Student: The target is a bacterial HTH hxlR-type domain-containing protein.

Target sequence: MAKQTTAKPSSTGGCPLLECLSVIGGAWGPSIIWNLSHGPMRFSELKSSITQVSPKVLTTRLKELEANGVVDRRVLDTSPPSVEYSLNEFGHRLVPAIEAIAKVGMDICAAREAEKETAA

Starting nanobody sequence: EVQLVESGGGLVQPGGSLTLSCAASGFAVSSYITAWYRQAPGKKRELVAGVFGGDRTEYMDSVKGRFTISRDNAKNSVYLQMNSLRAEDTAVYYCAAFSINPGRSNYWGQGTLVTVSS

Co-folded model of the target and the binder:
Amino acid sequence: MAKQTTAKPSSTGGCPLLECLSVIGGAWGPSIIWNLSHGPMRFSELKSSITQVSPKVLTTRLKELEANGVVDRRVLDTSPPSVEYSLNEFGHRLVPAIEAIAKVGMDICAAREAEKETAA
Amino acid sequence: EVQLVESGGGLVQPGGSLTLSCAASGFAVSSYITAWYRQAPGKKRELVAGVFGGDRTEYMDSVKGRFTISRDNAKNSVYLQMNSLRAEDTAVYYCAAFSINPGRSNYWGQGTLVTVSS
């Protein structure tokens, strides 16, 4: 008999590509994951690194990434107490995938920039 | 104001070494993918080396083992150590920064010329 916990199909129908895209596809998601790849960060440090994101949106996206099992949230014993965010093992594995997509875009940008240089 | 300023280019003999420097202002290099591109006359601009997330580095095949990219977040700078230079390395070298944030511009320096000649 199948266990009750394995009875429901996932919202992606089990497609591995859609599973990954559902995790990283939201606004600011790849930016947050990438910044955390350098080590744990406090909320204020993330906000400073991703200057365009509003605090409300950053809070929402961090909660979503935590719920998706990408980011861990830890309350530090400081005065006053502070919160630190980090990538877990799964989160770290997403970084190369995000960067593979970005490298394609970088080549496109480089070609465009080269056209500007020759046209000048 | 955002700027990337390259320096360190020049004329060098085959087998020689140069260090290229790229000083960034107006943004933190740690928040960007930072890279060196190069372009020889009549050729496509090509990625030479990059610093990615987790400080992971990547290199084009022809420079592996000869070139080393590094990033100094405290000095807000990126470097390219070029050893065992060959005539084929002759090009204008450009420092670049790419944001993963939606809608952000890419930043490019003005370029520094490296000539490898006897």

All the structures and binding effects we discuss are computed predictions rather than laboratory measurements.

Would you expect F98W to loosen the nanobody's hold on the target?

Tutor: Yes, the predicted hold loosens. F98, in the binder's CDR3, rests against target M106. Tryptophan keeps that contact and also reaches target C109, so lost contacts are not the explanation. The larger ring may simply fit less comfortably against this helix. The starting design is still the current lead.

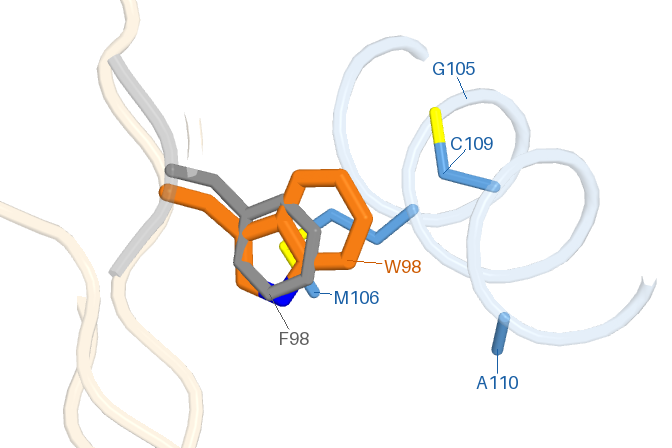
F98W is shown beside target M106 and C109, with the old side chain in gray, the new one in orange and target residues in blue. Dashes in these pictures mark polar contacts in a single prediction; a bond that most other predictions lack is treated as absent in the text.

Student: Is it true that I33Y/G53Y would leave binding unaffected?

Tutor: No, binding is predicted to drop. In CDR1, binder I33 lies against target W34 and M106, and tyrosine keeps only M106. In CDR2, Y53 retains the glycine's backbone hydrogen bond to target E99, meets W34, S37 and V95, and hydrogen bonds to S37. Those additions do not make the pair an improvement, though neither mutation can be blamed individually.

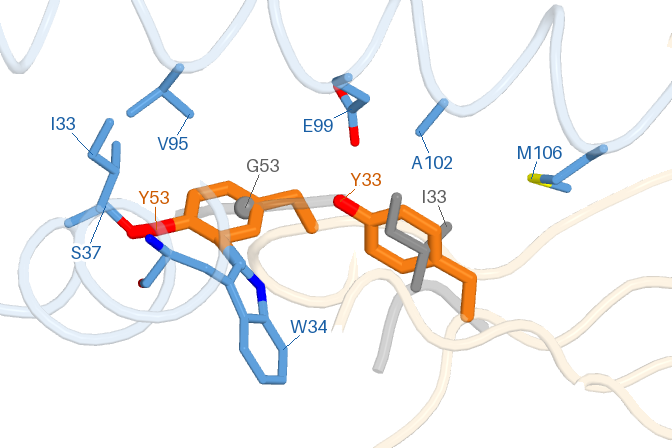
I33Y and G53Y appear among target W34, S37, V95, E99 and M106.

Student: In which direction does R56N push binding?

Tutor: Nowhere much; predicted binding stays put. R56 in CDR2 forms a salt bridge with target E99, while the shorter, neutral asparagine finds no lasting partner. That suggests the bridge adds little overall, as often happens when water competes for the charges. The current lead keeps its arginine.

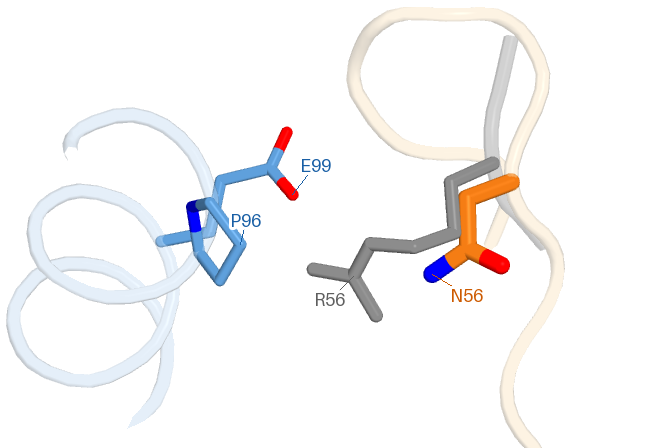
R56N is drawn with target P96 and E99.

Student: How does the F52R variant stack up against the current lead?

Tutor: Far behind it in predicted binding. F52 in CDR2 lies across target E99, K103 and M106, on successive turns of a helix. Arginine touches E99 and hydrogen bonds to its backbone, but gives up K103 and M106. The loss of nonpolar packing probably hurts, as may a positive charge near that lysine. New contacts from binder I100 to target S31 and binder G103 to target Q52 do not compensate.

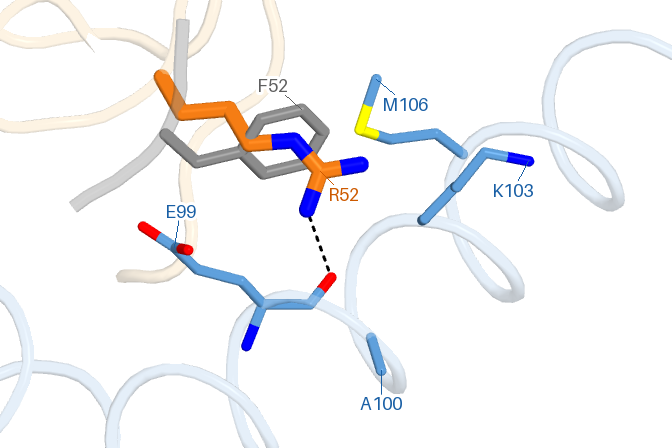
F52R is seen alongside target E99, K103 and M106.

Student: Would you expect F52N/N106Y to loosen the hold?

Tutor: Yes, the modelled hold is much looser. Asparagine at binder position 52 makes no stable contact with the target. In CDR3, Y106 settles against target C109, which N106 only grazes, while framework R45 loses target A114. Given F52R, I suspect the missing phenylalanine, but this variant does not separate the mutations.

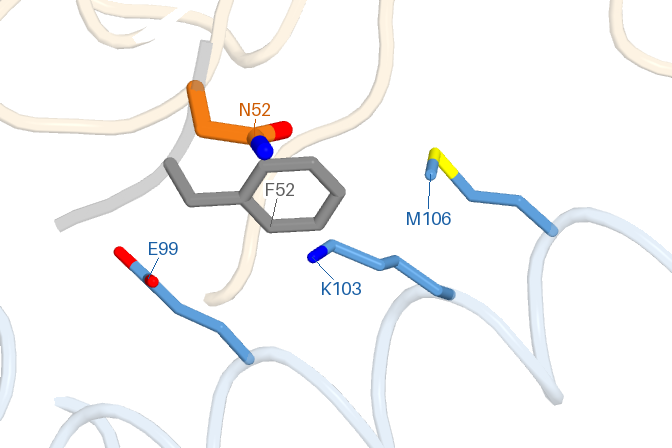
The F52N mutation is shown with target E99, K103 and M106.

Student: Would I100S/N106W leave binding unaffected?

Tutor: No, computed binding drops sharply. I100 in CDR3 contacts target P30 and W34, and its backbone hydrogen bonds to target S31. Serine still touches P30 and bonds to S31, but loses W34. Binder W106 spreads over target G105, M106 and C109. Elsewhere, binder S31, Y37 and Q39 gain contacts with target N35, M106 and A114 respectively, and binder R45 loses A114. Uncovering the target's tryptophan might outweigh all those gains, or the bulky W106 might shift the fit.

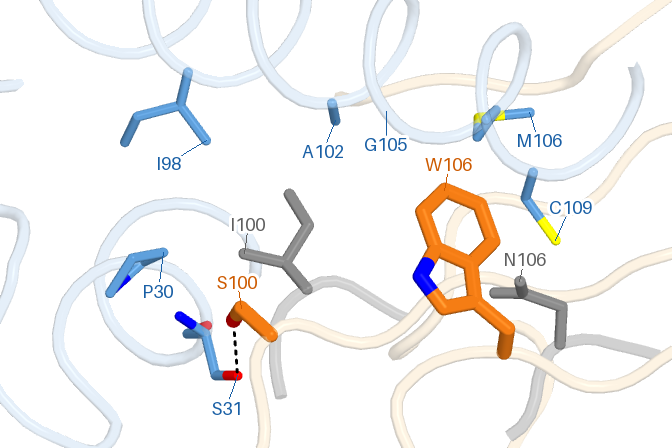
I100S and N106W are pictured with target P30, S31, G105, M106 and C109.

Student: Which way does F52V push binding?

Tutor: Downward, according to the prediction. Valine is hydrophobic but short, and it keeps target E99 while losing K103 and M106. Along with the arginine and asparagine variants, this suggests that the position needs the reach and broad face of a ring as well as nonpolar character.

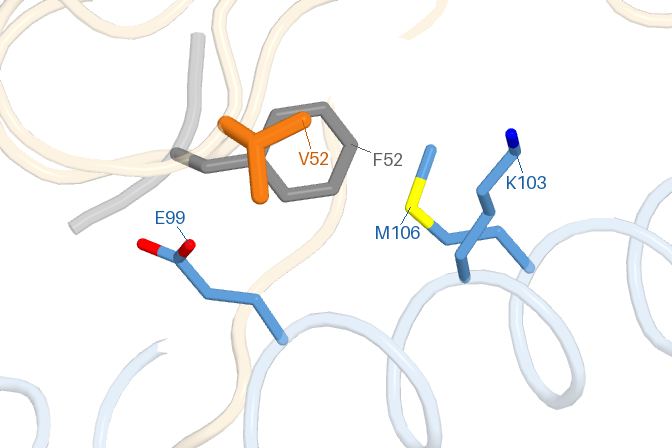
F52V appears next to target E99, K103 and M106.

Student: How does Y32W compare with the current lead?

Tutor: They are roughly level in predicted binding. This CDR1 residue only brushes target W34, whether it is tyrosine or tryptophan. It seems to sit at the margin of the interface, where a bigger ring finds nothing more to hold. The current lead keeps Y32.

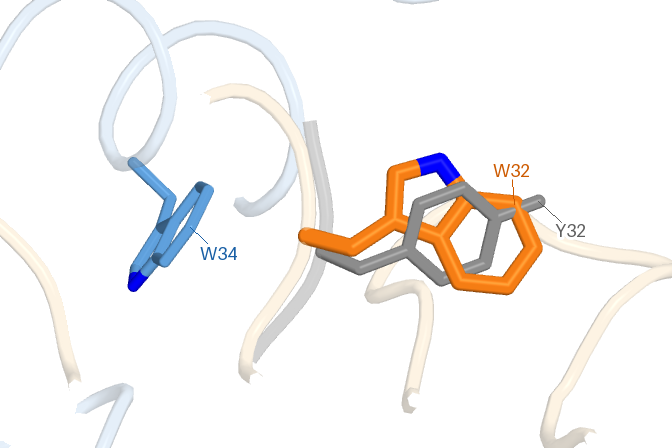
Y32W is shown near target W34.

Student: Would you expect G53A to loosen the binder's grip?

Tutor: No, it is predicted to tighten it. Alanine makes the same backbone hydrogen bond to target E99 as glycine, so the contacts do not explain the gain. One possibility is that alanine, with less backbone freedom, steadies CDR2 in its bound shape. This variant becomes the current lead, and G53A is carried forward.

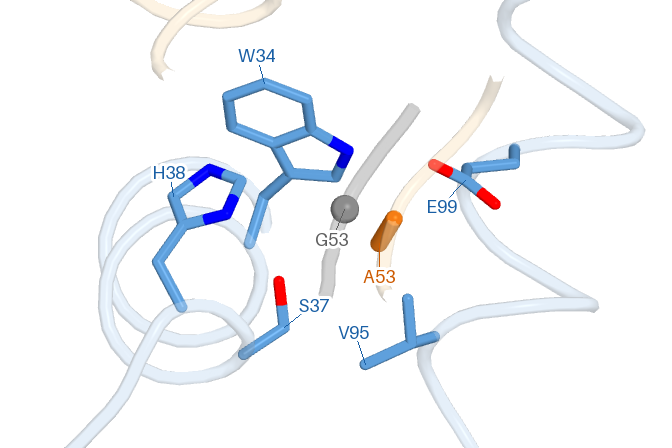
G53A is drawn among target W34, S37, H38, V95 and E99.

Student: Is it true that P102Y/R104T would make no difference to binding?

Tutor: No, binding is expected to fall. Both positions are in CDR3. Tyrosine lies against target W28 as proline does, but threonine loses the hydrogen bond from R104 to the backbone of target S49. The cost could come from that bond, from losing proline's stiffening of the loop, or from both.

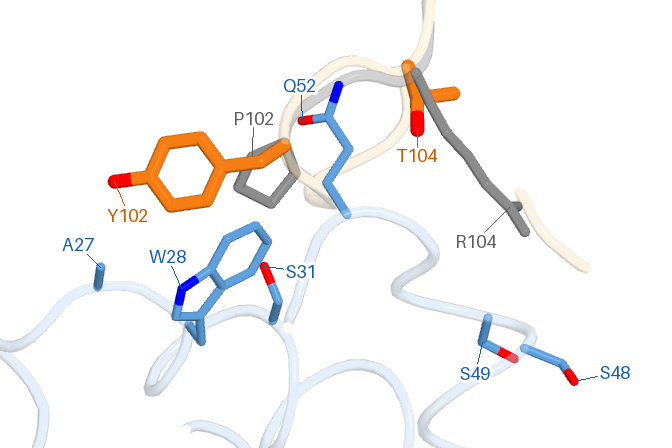
P102Y and R104T appear with target A27, W28, S48 and S49.

Student: In which direction does A35F move binding?

Tutor: Downward, in the model. A35 in CDR1 hardly reaches target M106, whereas phenylalanine presses against it. The neighbors then rearrange. Binder Y37, F98 and W108 gain contacts with target D107, A102 and M106 respectively, but binder I33 loses M106, F52 loses K103 and R45 loses A114. I read that as crowding around a methionine that is already well covered.

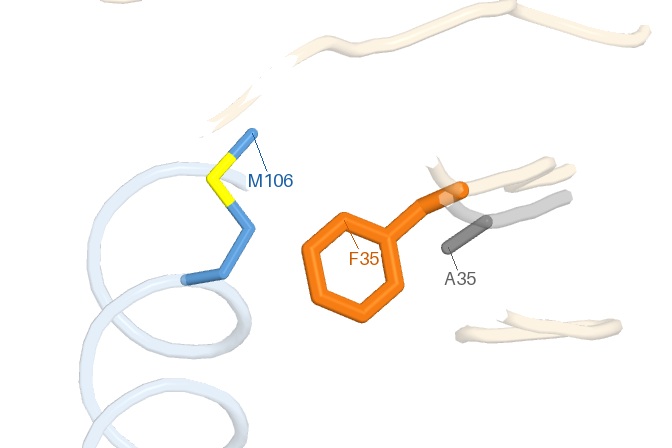
A35F is seen beside target M106.

Student: How does S31V/F98L stack up against the current lead?

Tutor: Far behind it, by prediction. Binder position 31, in CDR1, skims target W34 before and after. Leucine at 98 still touches target M106, but binder Y37 loses its hydrogen bond to target D107, and binder I100 comes away from target P30. The flat phenyl ring may help seat the surrounding interface, although S31V could share the responsibility.

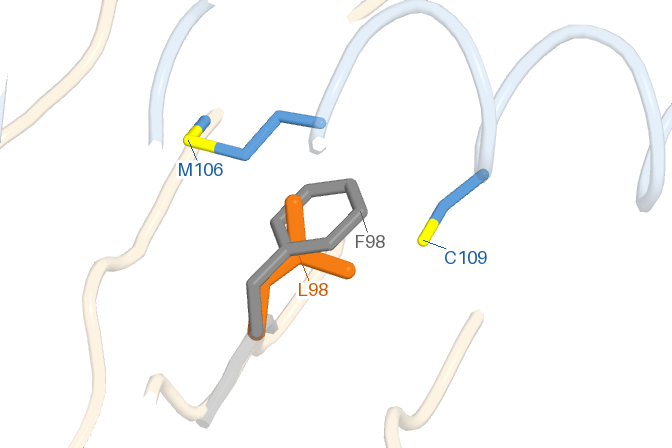
The F98L mutation is pictured with target M106 and C109.

Student: Would you expect I33F to loosen the hold?

Tutor: Yes, and the predicted loss is large. Phenylalanine touches target W34 and M106 just as isoleucine does, while binder R104 loses its bond to the backbone of target S49. The contacts explain little of so large a drop. Perhaps a rigid ring is too bulky for a space that suits a compact, branched side chain, which would also fit the earlier variant containing I33Y.

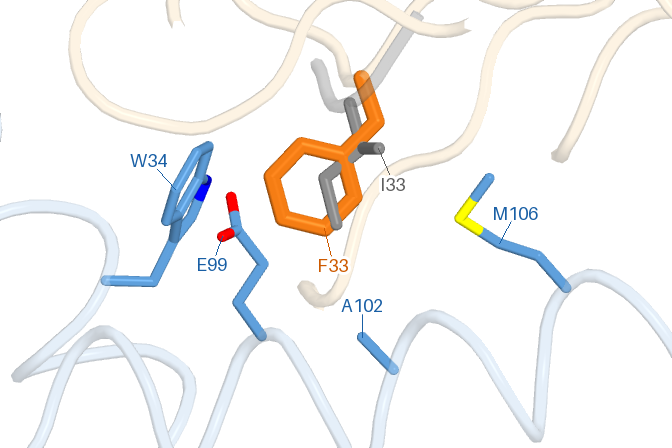
I33F is shown with target W34, E99, A102 and M106.

Student: Is it true that I100M would leave binding unaffected?

Tutor: No, predicted binding rises. In the current lead, binder I100 touches target P30, W34 and A102. Methionine keeps W34, A102 and the backbone hydrogen bond to target S31, but lets go of P30. With no new partner to account for the gain, I infer that its flexible, unbranched chain fits more easily between the helices. The current lead now carries G53A/I100M.

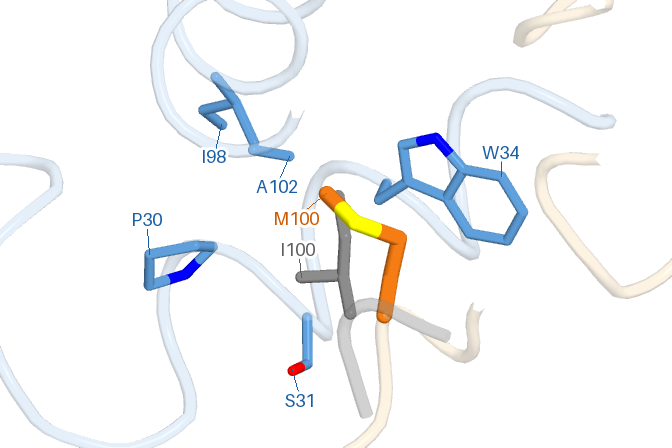
I100M is drawn among target P30, S31, W34 and A102.

Student: In which direction does E58R push binding?

Tutor: Downward, as computed. E58 in CDR2 forms a salt bridge with target K103. Arginine merely grazes target A100 and K103, and binder F52 also loses its contact with that lysine. Reversing the charge probably removes an attraction that holds the lysine against the phenyl ring.

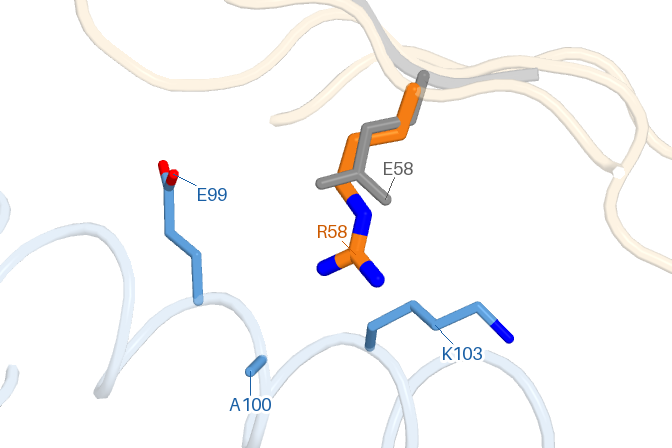
E58R appears beside target E99, A100 and K103.

Student: Where does F98I stand relative to the current lead?

Tutor: Behind it in predicted binding. Isoleucine still meets target M106, but the hydrogen bond from binder Y37 to target D107 disappears, as it does in the variant containing F98L. Methionine often packs well against aromatic rings, yet tryptophan also falls short here, so both the shape and the size of phenylalanine seem to matter.

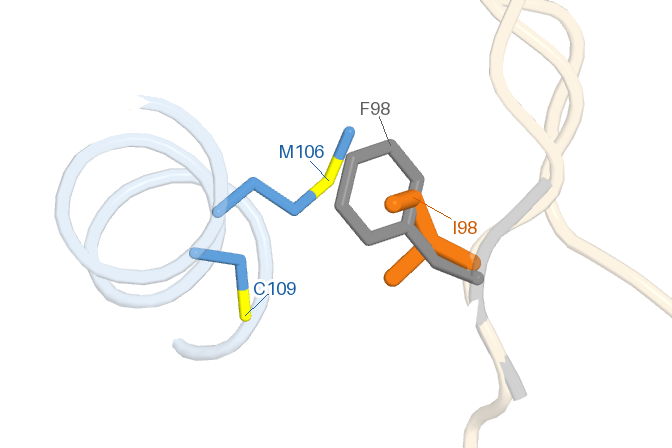
F98I is shown next to target M106 and C109.

Student: Would you expect A53Y/G103Y to loosen the grip?

Tutor: Yes, the modelled grip weakens greatly. Binder Y53 leans on target W34 but loses the backbone hydrogen bond to E99. In CDR3, G103 scarcely touches target Q52, while tyrosine lies against both Q52 and W28. Framework L47 also loses target K103. Either ring could be pushing its loop out of place, and their effects cannot be separated here.

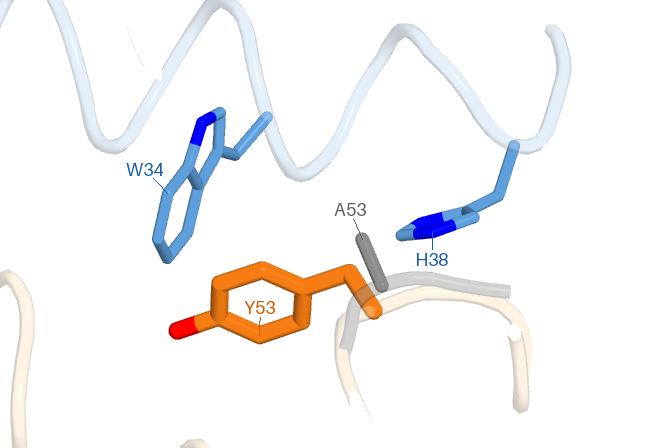
A53Y is shown with target W34 and H38, with the old binder laid onto the new pose.

Student: Would I33F/G103T leave binding as it is?

Tutor: No, a steep drop is predicted. Binder F33 touches target E99 as well as W34 and M106, and T103 rests on target Q52. However, binder L47 loses target K103, binder N101 loses its hydrogen bond to target N35, and binder R56 ends up near the like charge of K103. I33F alone already fares very poorly, so this says little about G103T.

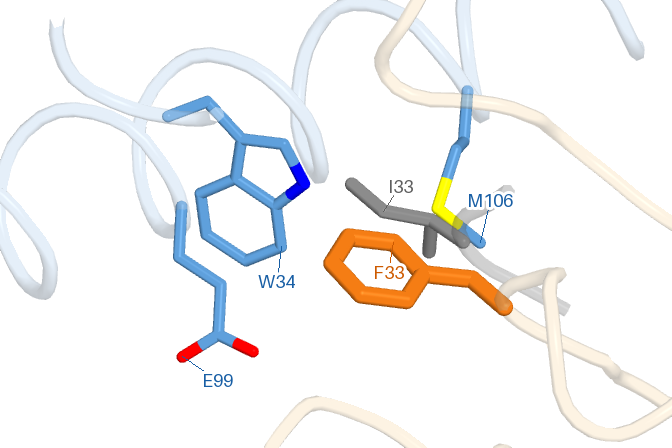
The I33F mutation is drawn with target W34, E99 and M106.

Student: How does G54R/R104E stack up against the current lead?

Tutor: Ahead of it in predicted binding. G54 in CDR2 has no steady partner, and arginine only brushes target S37 and H92. In CDR3, R104 hydrogen bonds to the backbone of target S48 and S49, whereas glutamate just skims S49, I50 and T51. Binder A53 now nestles against target W34, which may help, but the contacts do not clearly explain the gain or credit either mutation. Both are carried forward.

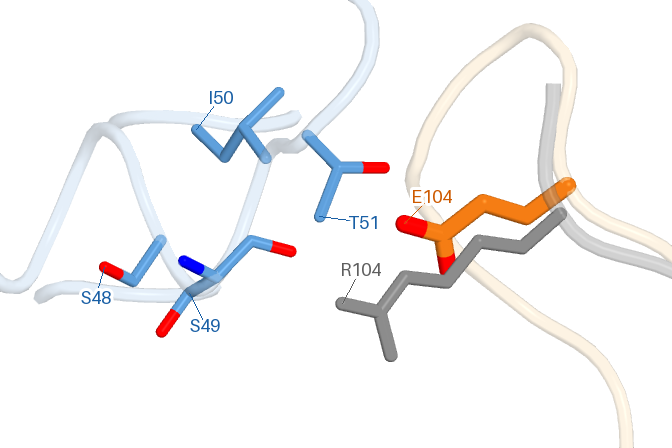
The R104E mutation is pictured with target S48, S49, I50 and T51.

Student: Which design is best overall?

Tutor: The one carrying G53A/G54R/I100M/R104E. It ranks far above the start in predicted binding, and its interface is modelled with confidence.

Its sequence is: EVQLVESGGGLVQPGGSLTLSCAASGFAVSSYITAWYRQAPGKKRELVAGVFARDRTEYMDSVKGRFTISRDNAKNSVYLQMNSLRAEDTAVYYCAAFSMNPGESNYWGQGTLVTVSS

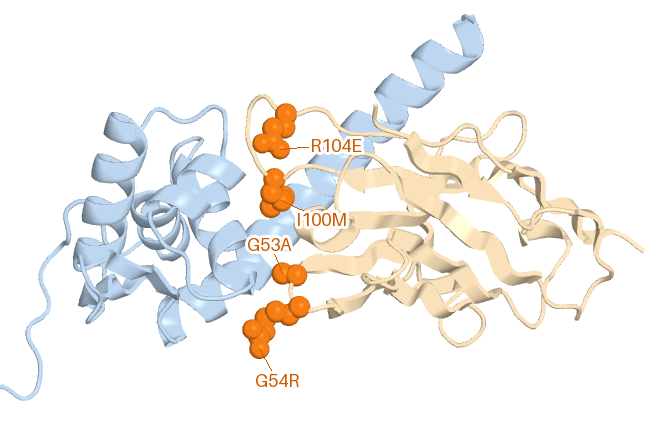
The whole final complex is shown with the target in pale blue, the binder in pale orange and the side chains that differ from the start as orange spheres.

Student: So what does this target want from a binder?

Tutor: The predictions favor closely fitted nonpolar side chains over the helical surface around target W34, A102 and M106. On the binder, that means a compact isoleucine at 33, phenylalanine at 52 and 98, and a flexible methionine at 100. They also favor a small alanine at 53, with its backbone bonded to target E99, and a negative charge at 58 facing target K103. Framework Y37, R45 and W108 extend the interface around target A110, though no variant tests them.

Binder positions 32 and 56 tolerate the replacements tried, and R54 with E104 is favored as a pair. The predictions argue against adding rings at 33 or 35, replacing the phenylalanines at 52 or 98, and reversing the charge at 58. Tyrosine at 53 is suspect too, though it appears only alongside other mutations. On this surface, they reward a good fit more than added bulk or extra contacts.